# Substitutions in a minibinder against a Helicobacter pylori NYN domain-containing protein

Target, the H. pylori NYN domain-containing protein: MEKIETTIFVDWENLHPDLEAIQETDERLKKPNFNFNNPEQLLALIRSFLEPEEELKRIYFYVSEPFTEAEPRIRGNKNEELEKYKEKNPKDYEERVNKSGIMQSFNHAIAQQNQVKLRVGRIKFKFVYKFEDKEVYNGLEAEILIPYLKLRQKQVDALLAHDITKLYCTKQGGCILLFSKDTDFVPVLEAAWEKGFEYSLLTFKKAPILSLQT

Starting binder, 69 residues: MKKRRTQATRFSRALKRALKEAEEAAKKSSSSSSGSSSSSEERLARELFVDFAALLKSFLDFQEFEERF

Predicted starting complex, target first:
């Protein structure tokens, strides 16, 4: 039987929360030995979506770089904001450092898996201020602004779209599986379809999703 | 002209394959001698595919509910 060359694209930051949400809400999945954070188990799930006529060529796995304060991005006035954030939100800071270490270990392990190519997007961070505390100054109470760290994924969408475009520009058809709930990728997937590719946009988000047929 | 596979179709077929793999792993486990380390690995594989089936079925049940409303 002739096999269809199939490439899988996984937007991990998009996929991971949806898998966790299902696992938290379904009693059948509340088991200690089932772990989406285990790269072998995760990739076995992803590979289980391949049809018998499809032959896996590559899994592109997209992650955001872990947060670190040692980056040159933290300079000048941002150092002062970072120190105030750490002072006022020590538990949140500790959790972010712990998650960063877990992310680093996971990214390292996933990159070593067979047929996987890890793609790392940048993060952008900034401080968002909220009124949370009151201070007494000259006998008056006043709310003070407390900085909270906000992280945003950057460049992952561009990397993903670039990799899909490169695929359909260099290959004469095949199959694309994209694990993402982001419909902003539909135009690049439609371009691949016009070039002879089949595609599926796959998500685990429990929300209204219309099936598309031609 | 090629047809696009729907998400529901791909999930449904993945579920069917996961159930088949779990059944096959169970048959191997029941036919092996007790206490073997390879028996241990077959049991772990069966559990993994059962968990996949539960995950896929949970998602498919949710989609069926949404389509009614």
């Amino acid at each position: 039987m002739e096999k269809i060359e199939t490439t899988i694209f996984v937007d991990w930051e998009n996929l991971h929360p949806d898998l966790e949400a299902i696992q938290e809400t379904d009693e059948r999945l509340k088991k200690p030995n089932f772990n989406f954070n285990n790269p072998e188990q995760l990739l076995a799930l992803i590979r289980s979506f391949l049809e018998p006529e499809e032959e896996l060529k590559r899994i592109y796995f997209y992650v955001s770089e872990p947060f670190t304060e040692a980056e040159p991005r933290i300079r000048g006035n941002k150092n002062e904001e970072l120190e105030k954030y750490k002072e006022k939100n020590p538990k949140d800071y500790e959790e972010r450092v712990n998650k960063s270490g877990i992310m680093q270990s996971f990214n390292h392990a996933i990159a070593q898996q067979n047929q996987v190519k890890l793609r790392v997007g940048r993060i952008k961070f900034k401080f968002v201020y909220k009124f949370e505390d009151k201070e007494v100054y000259n006998g008056l109470e006043a709310e003070i602004l407390i900085p909270y760290l906000k992280l945003r994924q950057k460049q992952v969408d561009a990397l993903l779209a670039h990799d899909i475009t490169k695929l359909y520009c260099t290959k004469q058809g095949g199959c694309i599986l994209l694990f993402s709930k982001d419909t902003d990728f539909v135009p690049v997937l439609e371009a691949a379809w016009e070039k002879g590719f089949e595609y599926s946009l796959l998500t685990f988000k429990k929300a209204p999703i219309l099936s598309l047929q031609t | 002209m090629k047809k696009r596979r729907t998400q529901a179709t791909r999930f449904s077929r993945a579920l069917k394959r996961a159930l088949k793999e779990a059944e096959e792993a169970a048959k191997k486990s029941s036919s092996s001698s007790s206490g073997s380390s390879s028996s241990s690995e077959e049991r772990l594989a069966r559990e993994l595919f059962v968990d996949f089936a539960a995950l896929l079925k949970s998602f498919l049940d949710f989609q069926e509910f949404e389509e009614r409303f």

The site on the target combines a hydrophobic surface (Phe34, Leu45, Phe49, Leu202, Phe204) with charged neighbors, including Glu51, Glu53, Glu54 and Arg28. The binder meets it with an N-terminal loop and two helices. All structures and binding outcomes here come from computational prediction, not from experiment. Each candidate is built on, and compared with, the best design so far, called the incumbent.

## R10F

Binder Arg10, in the first helix, forms a salt bridge with target Glu54, hydrogen-bonds to Ser200 and the Phe49 backbone, and lies against Leu177 and Leu202. The R10F variant is predicted to bind far more weakly than the incumbent, here the starting design. No reliable complex emerges. Phenylalanine offers neither charge nor hydrogen-bond donors, which this partly polar site probably requires.

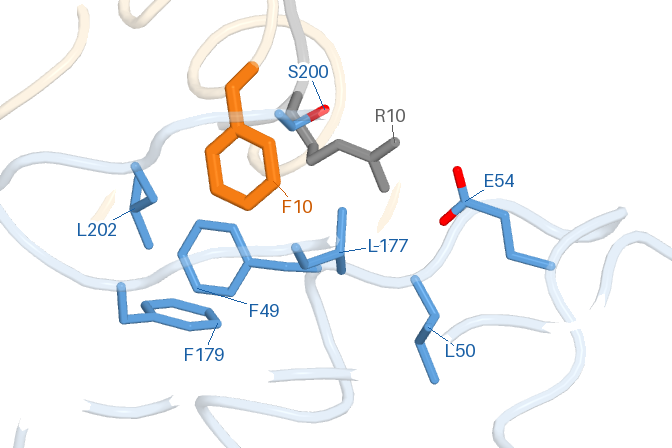
R10F near target Phe49, Glu54 and Ser200, with the old side chain gray, the new one orange and target residues blue. Throughout, dashed lines are the polar contacts of just the one model drawn; the text follows the consensus of the predictions, so the two can differ.

## E47D/F52A/F62L

In the binder's second helix, Glu47 grazes target Asn33, Phe52 rests on Phe34, Ala44 and Leu45, and Phe62 meets Lys206 and Ala207. With E47D/F52A/F62L, predicted binding ends up much worse. The binder's placement becomes uncertain. Lost hydrophobic surface is a plausible cause, although the substitutions cannot be separated.

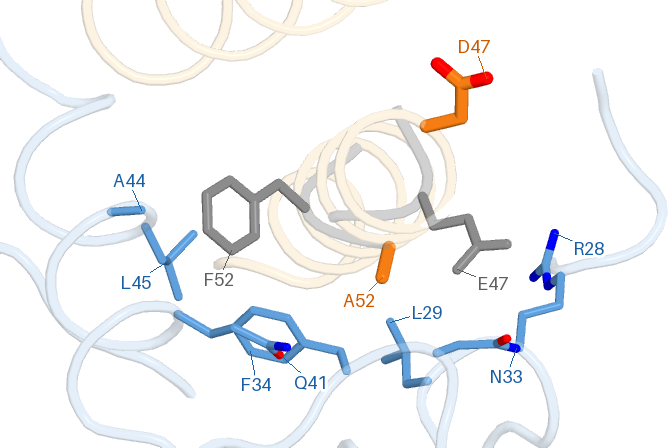
F52A and E47D beside target Asn33, Phe34, Ala44 and Leu45.

## E47A/A54L/L56W

Binder Glu47 lies at the edge of target Asn33, while Ala54 contacts Arg28 and Leu29, and Leu56 contacts Phe49. The E47A/A54L/L56W variant is expected to bind the target worse. It yields no dependable binding geometry. Tryptophan may crowd Phe49, but either accompanying change could contribute.

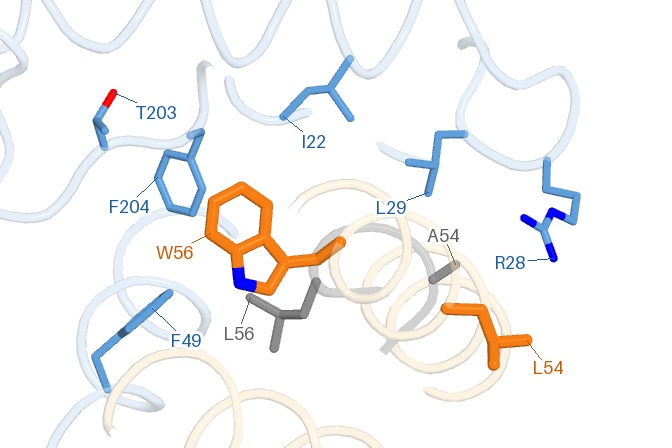
L56W and A54L with target Arg28, Leu29 and Phe49.

## F59Y

Binder Phe59, in the second helix, sits against target Thr203 and Phe204. When F59Y is introduced, predicted binding is greatly weakened. The model cannot place the binder with confidence. Tyrosine adds only a hydroxyl, so the ring's tip may lack room or a polar partner.

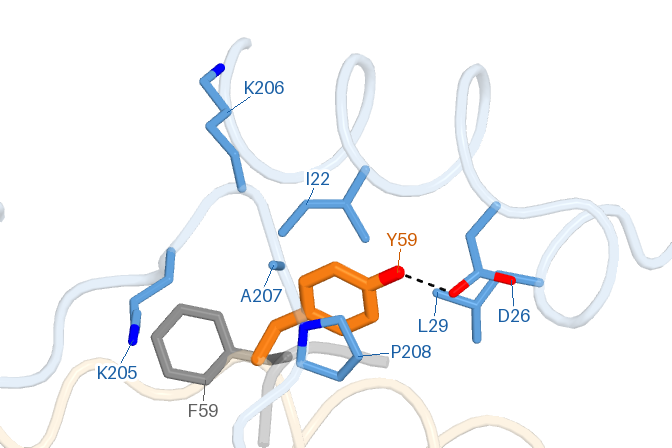
F59Y among target Ile22, Asp26, Lys205 and Lys206.

## R4F/Q7L/R17E/F59D

Binder Arg4 pairs with target Glu190 and hydrogen-bonds to Tyr199, and Gln7 touches Leu202 and bonds to the Thr203 backbone. Binder Arg17 engages target Glu51 and the Ser48 and Leu50 backbone, while Phe59 contacts Thr203 and Phe204. The R4F/Q7L/R17E/F59D variant is predicted to show far weaker binding. No trustworthy complex forms. Removing hydrogen-bond donors and placing acids beside target Glu51 and Phe204 could all contribute.

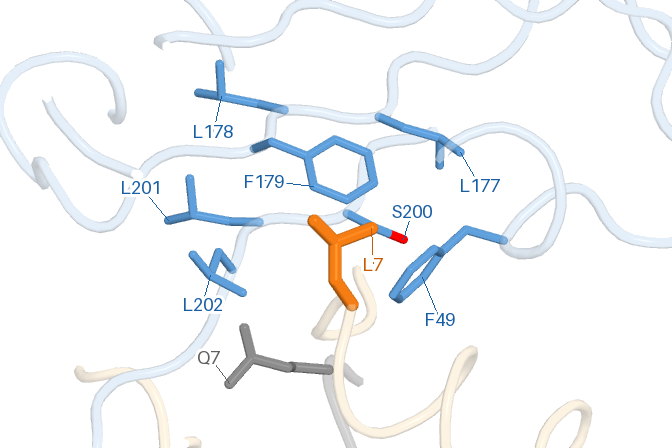
Q7L near target Phe49, Leu177, Ser200 and Leu202.

## E66Q

Binder Glu66, late in the second helix, only brushes target Pro208. With E66Q, the binder is expected to bind about as well as before. Gln66 leans on target Ala207, and the charge seems unimportant at this rim position. The substitution is not kept.

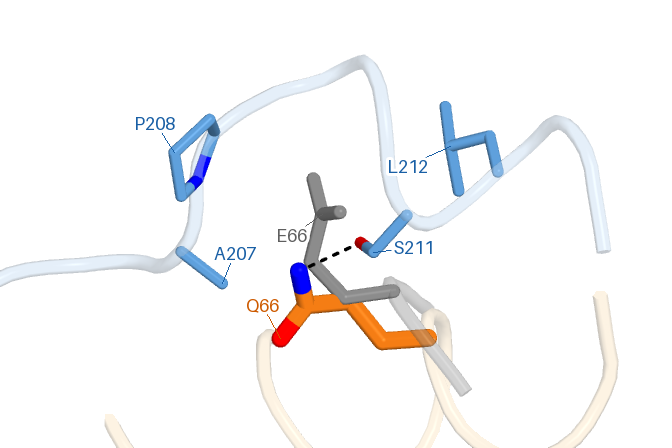
E66Q beside target Ala207 and Pro208.

## F11L

Binder Phe11, in the first helix, nestles against target Phe49, Leu202 and Phe204. The F11L variant is predicted to bind far worse. Its position on the target is unresolved. Leucine stays hydrophobic, which suggests that the ring's size and flat shape matter between these target phenylalanines.

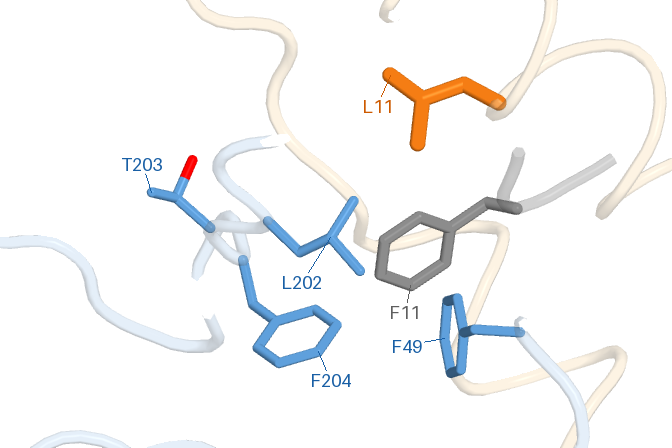
F11L facing target Phe49, Leu202 and Phe204.

## A14T

Binder Ala14, a helical turn further on, contacts target Phe49. When A14T is introduced, computed binding is sharply weakened. No convincing arrangement appears. Threonine's branched, polar side chain may not fit this close approach, and it favors helices less than alanine does.

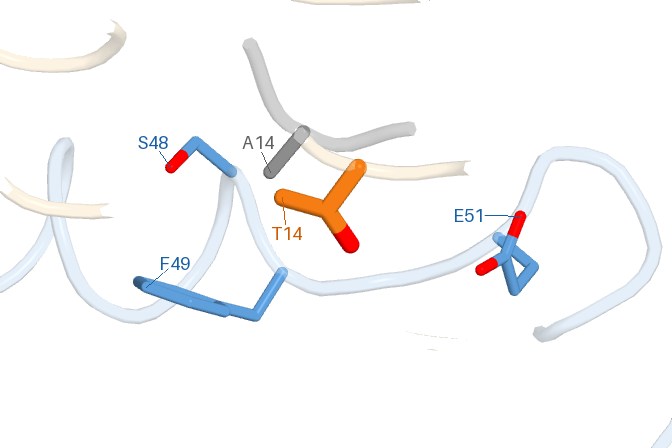
A14T next to target Ser48, Phe49 and Glu51.

## F65R

Binder Phe65, late in the second helix, has no consistent contact with the target. The F65R variant is predicted to bind more strongly and becomes the incumbent. Arg65 also stays clear of the target. At the other end of the chain, binder Lys2 gains contacts with target Trp193 and Gly196, while Arg4 stops resting on Tyr199. These distant shifts offer no clear explanation for the gain.

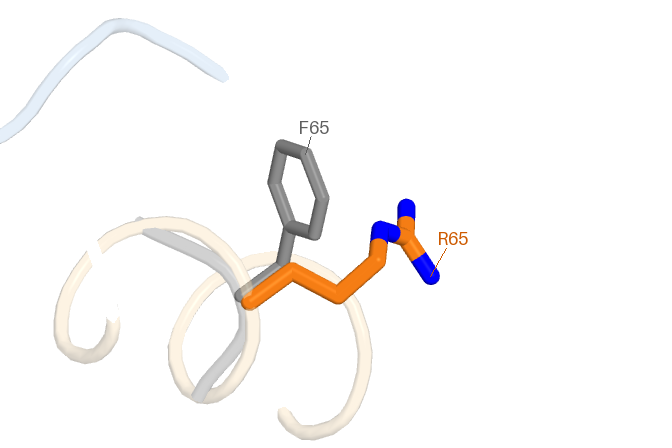
F65R, with no target residue near enough to draw.

## K57E/F62R/Q63V

Binder Lys57 grazes target Arg28, Phe62 lies on Lys206 and Ala207, and Gln63 touches Ile209. With K57E/F62R/Q63V, predicted binding ends up worse. Binder Glu57 gains a salt bridge to target Arg28, and Arg62 hydrogen-bonds to Thr25 but leaves Ala207. Binder Val63 loses target Ile209 and scarcely reaches Pro208. The exposed polar bonds may not repay the lost packing.

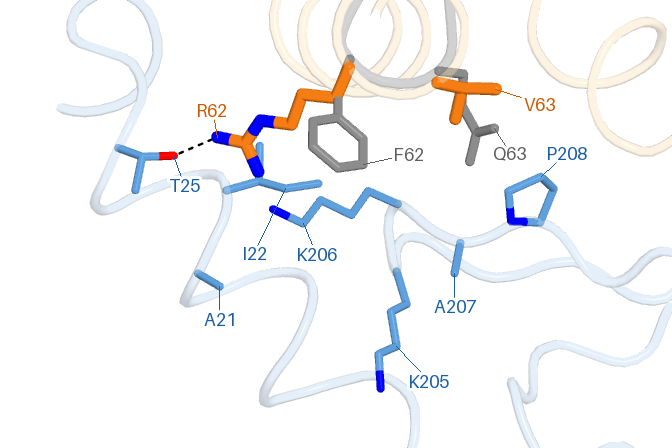
F62R and Q63V near target Thr25, Lys206, Ala207 and Pro208.

## F11I/A54R/K57N/Q63H

Binder Phe11 spans target Phe49, Leu202 and Phe204. Binder Ala54 meets target Arg28 and Leu29, Lys57 skims Arg28, and Gln63 touches Ile209. The F11I/A54R/K57N/Q63H variant is expected to bind much worse. Binder Ile11 retains only target Phe49, Arg54 and Asn57 make marginal contact, and His63 shifts to Lys205. Binder Leu55 also loses target Phe204. Given F11L, the missing ring is a likely contributor, and Arg54 may also repel target Arg28.

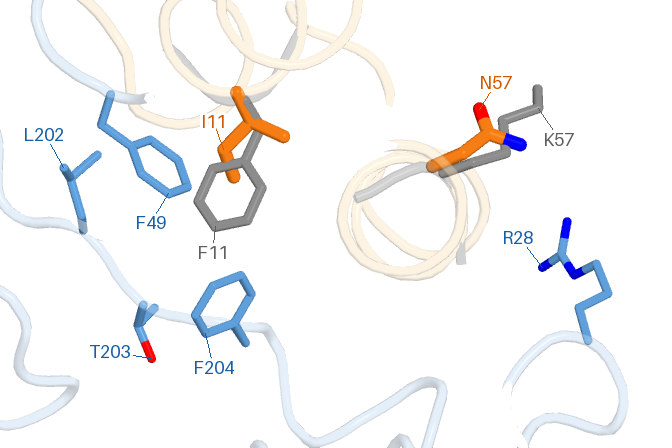
F11I and K57N with target Arg28, Phe49, Leu202 and Phe204.

## R5Y/F52V/A54V

Binder Arg5, in the N-terminal loop, forms salt bridges with target Glu51, Glu53 and Glu54. Binder Phe52 covers target Phe34, Ala44 and Leu45, and Ala54 meets Arg28 and Leu29. When R5Y/F52V/A54V is introduced, predicted binding improves, and all three substitutions carry forward.

Binder Tyr5 lies along target Glu51 and Glu53 and hydrogen-bonds to the latter. Binder Val52 gives up target Phe34, while Val54 keeps alanine's partners. In the loop, binder Lys3 now rests on target Glu198 and Tyr199, and Arg4 on Ile4. Better loop seating or a snugger fit at position 54 could explain the result, but neither is isolated.

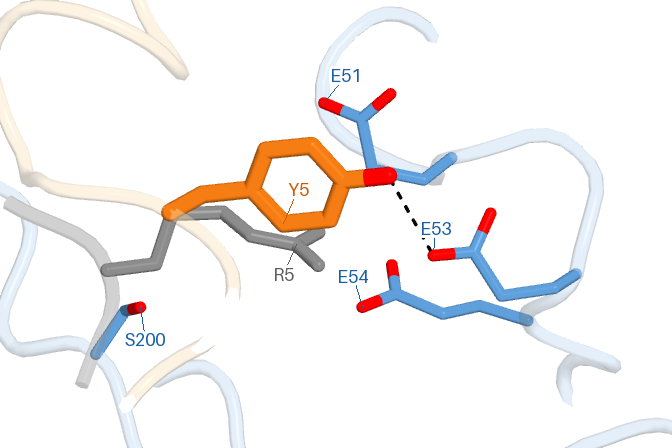
R5Y beside target Glu51, Glu53 and Glu54.

## A18L/L48I/V52M/F59H

Binder Ala18, in the first helix, makes no lasting target contact. In the incumbent, Leu48 touches target Gln41 and Ala44, Val52 touches Ala44 and Leu45, and Phe59 touches Ile22 and Phe204. The A18L/L48I/V52M/F59H variant is predicted to show stronger binding and replaces the incumbent.

Binder Leu18 reaches target Ser48, Ile48 meets Asn33, Phe34 and Gln41, and Met52 spans Phe34, Gln41 and Leu45. Binder His59 stays on target Phe204 and hydrogen-bonds to the Lys205 backbone. Unlike tyrosine, histidine adds polarity in a smaller ring, which may suit this spot. Binder Leu44, Glu47 and Asp51 also engage target Asn33, although Leu55 leaves Leu29. The credit belongs to the combination.

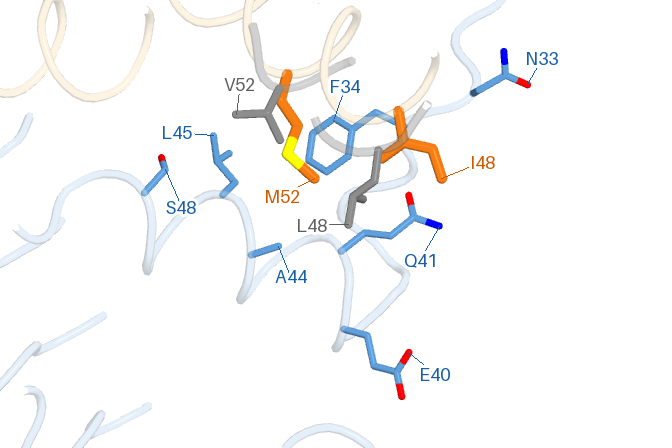
V52M and L48I against target Asn33, Phe34, Gln41 and Leu45.

## K2P

Binder Lys2 has no stable target contact in the current incumbent. With K2P, predicted binding ends up about the same. Pro2 likewise stays off the target, while binder Met1 comes to touch target Glu198. This loop position appears permissive, and the substitution is not kept.

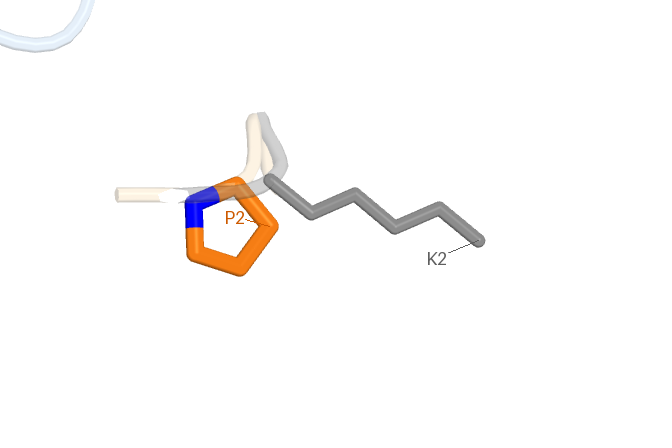
K2P, with no target residue within drawing range.

## F11N

Binder Phe11 still lies against target Phe49, Leu202 and Phe204. The F11N variant is expected to bind far worse. Asn11 hardly reaches target Phe49 and Leu202, and binder Arg4 loses its bonds to target Glu54 and the Glu198 backbone. Like leucine and isoleucine, asparagine presumably underfills the site, and it also brings polarity to a hydrophobic surface.

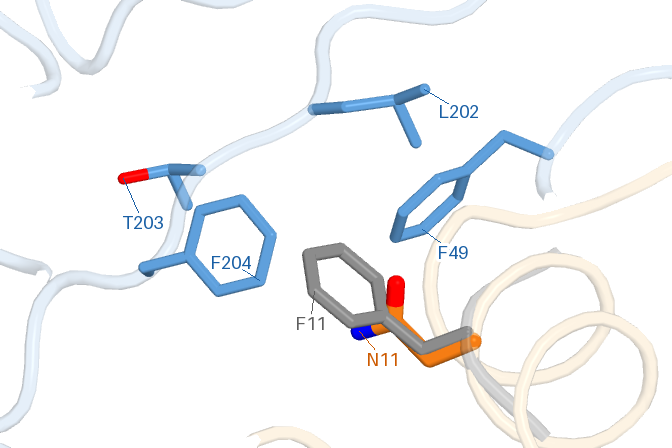
F11N opposite target Phe49, Leu202 and Phe204.

## R4H/L55I/F69Q

Binder Arg4 touches target Ile4 and forms salt bridges with Glu53, Glu54 and Glu198. Binder Leu55 contacts target Leu19, Ile22, Phe34 and Phe204, while Phe69 has no regular partner. When R4H/L55I/F69Q is introduced, modelled binding is essentially unchanged, and the incumbent stands.

Binder His4 only hydrogen-bonds to target Glu198, Ile55 trades Leu19 for Leu29, and Gln69 remains free. New contacts, from the binder's Tyr5 backbone to target Ser200 and from Gln7 to Thr203, may offset the lost salt bridges.

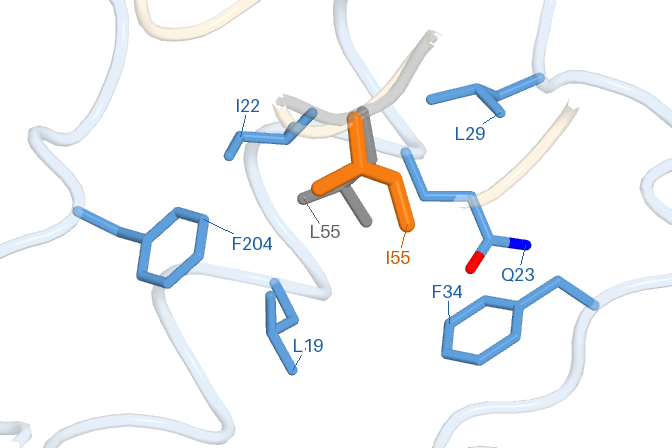
L55I among target Leu19, Ile22, Leu29, Phe34 and Phe204.

## The best design and what the target favors

Best design overall: MKKRYTQATRFSRALKRLLKEAEEAAKKSSSSSSGSSSSSEERLAREIFVDMAVLLKSHLDFQEREERF

It carries R5Y/A18L/L48I/F52M/A54V/F59H/F65R. Its interface is modelled with confidence, and its predicted binding is far better than that of the starting design.

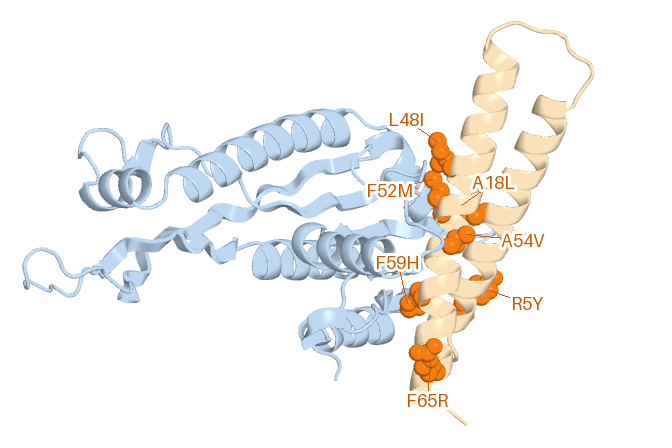
The whole final complex, with the target pale blue, the binder pale orange and side chains that differ from the start as orange spheres.

In the binder's first helix, the predictions favor arginine at 10 to link target Glu54, Ser200 and the Phe49 backbone, phenylalanine at 11 against Phe49, Leu202 and Phe204, and a small alanine at 14. Single substitutions support each preference. Binder Arg13 and Arg17 complement target Glu51, though neither is tested alone.

In the second helix, the favored design has medium-sized hydrophobic side chains at 48, 52, 54, 55 and 56, covering target Leu29, Phe34, Leu45, Phe49 and Phe204. Binder position 59 accommodates phenylalanine or histidine beside target Phe204, and Phe62 covers the target loop from Lys205 to Pro208. Most of this evidence comes from combined substitutions. Binder positions 2, 4, 5, 66 and 69 appear more tolerant, and arginine is preferred to phenylalanine at 65.

The predictions argue against removing the charge and hydrogen bonds at binder position 10, shrinking the ring at 11, enlarging Ala14, or extending the ring at 59 with a hydroxyl. More tentatively, they disfavor trading hydrophobic packing for polar bonds at the rim.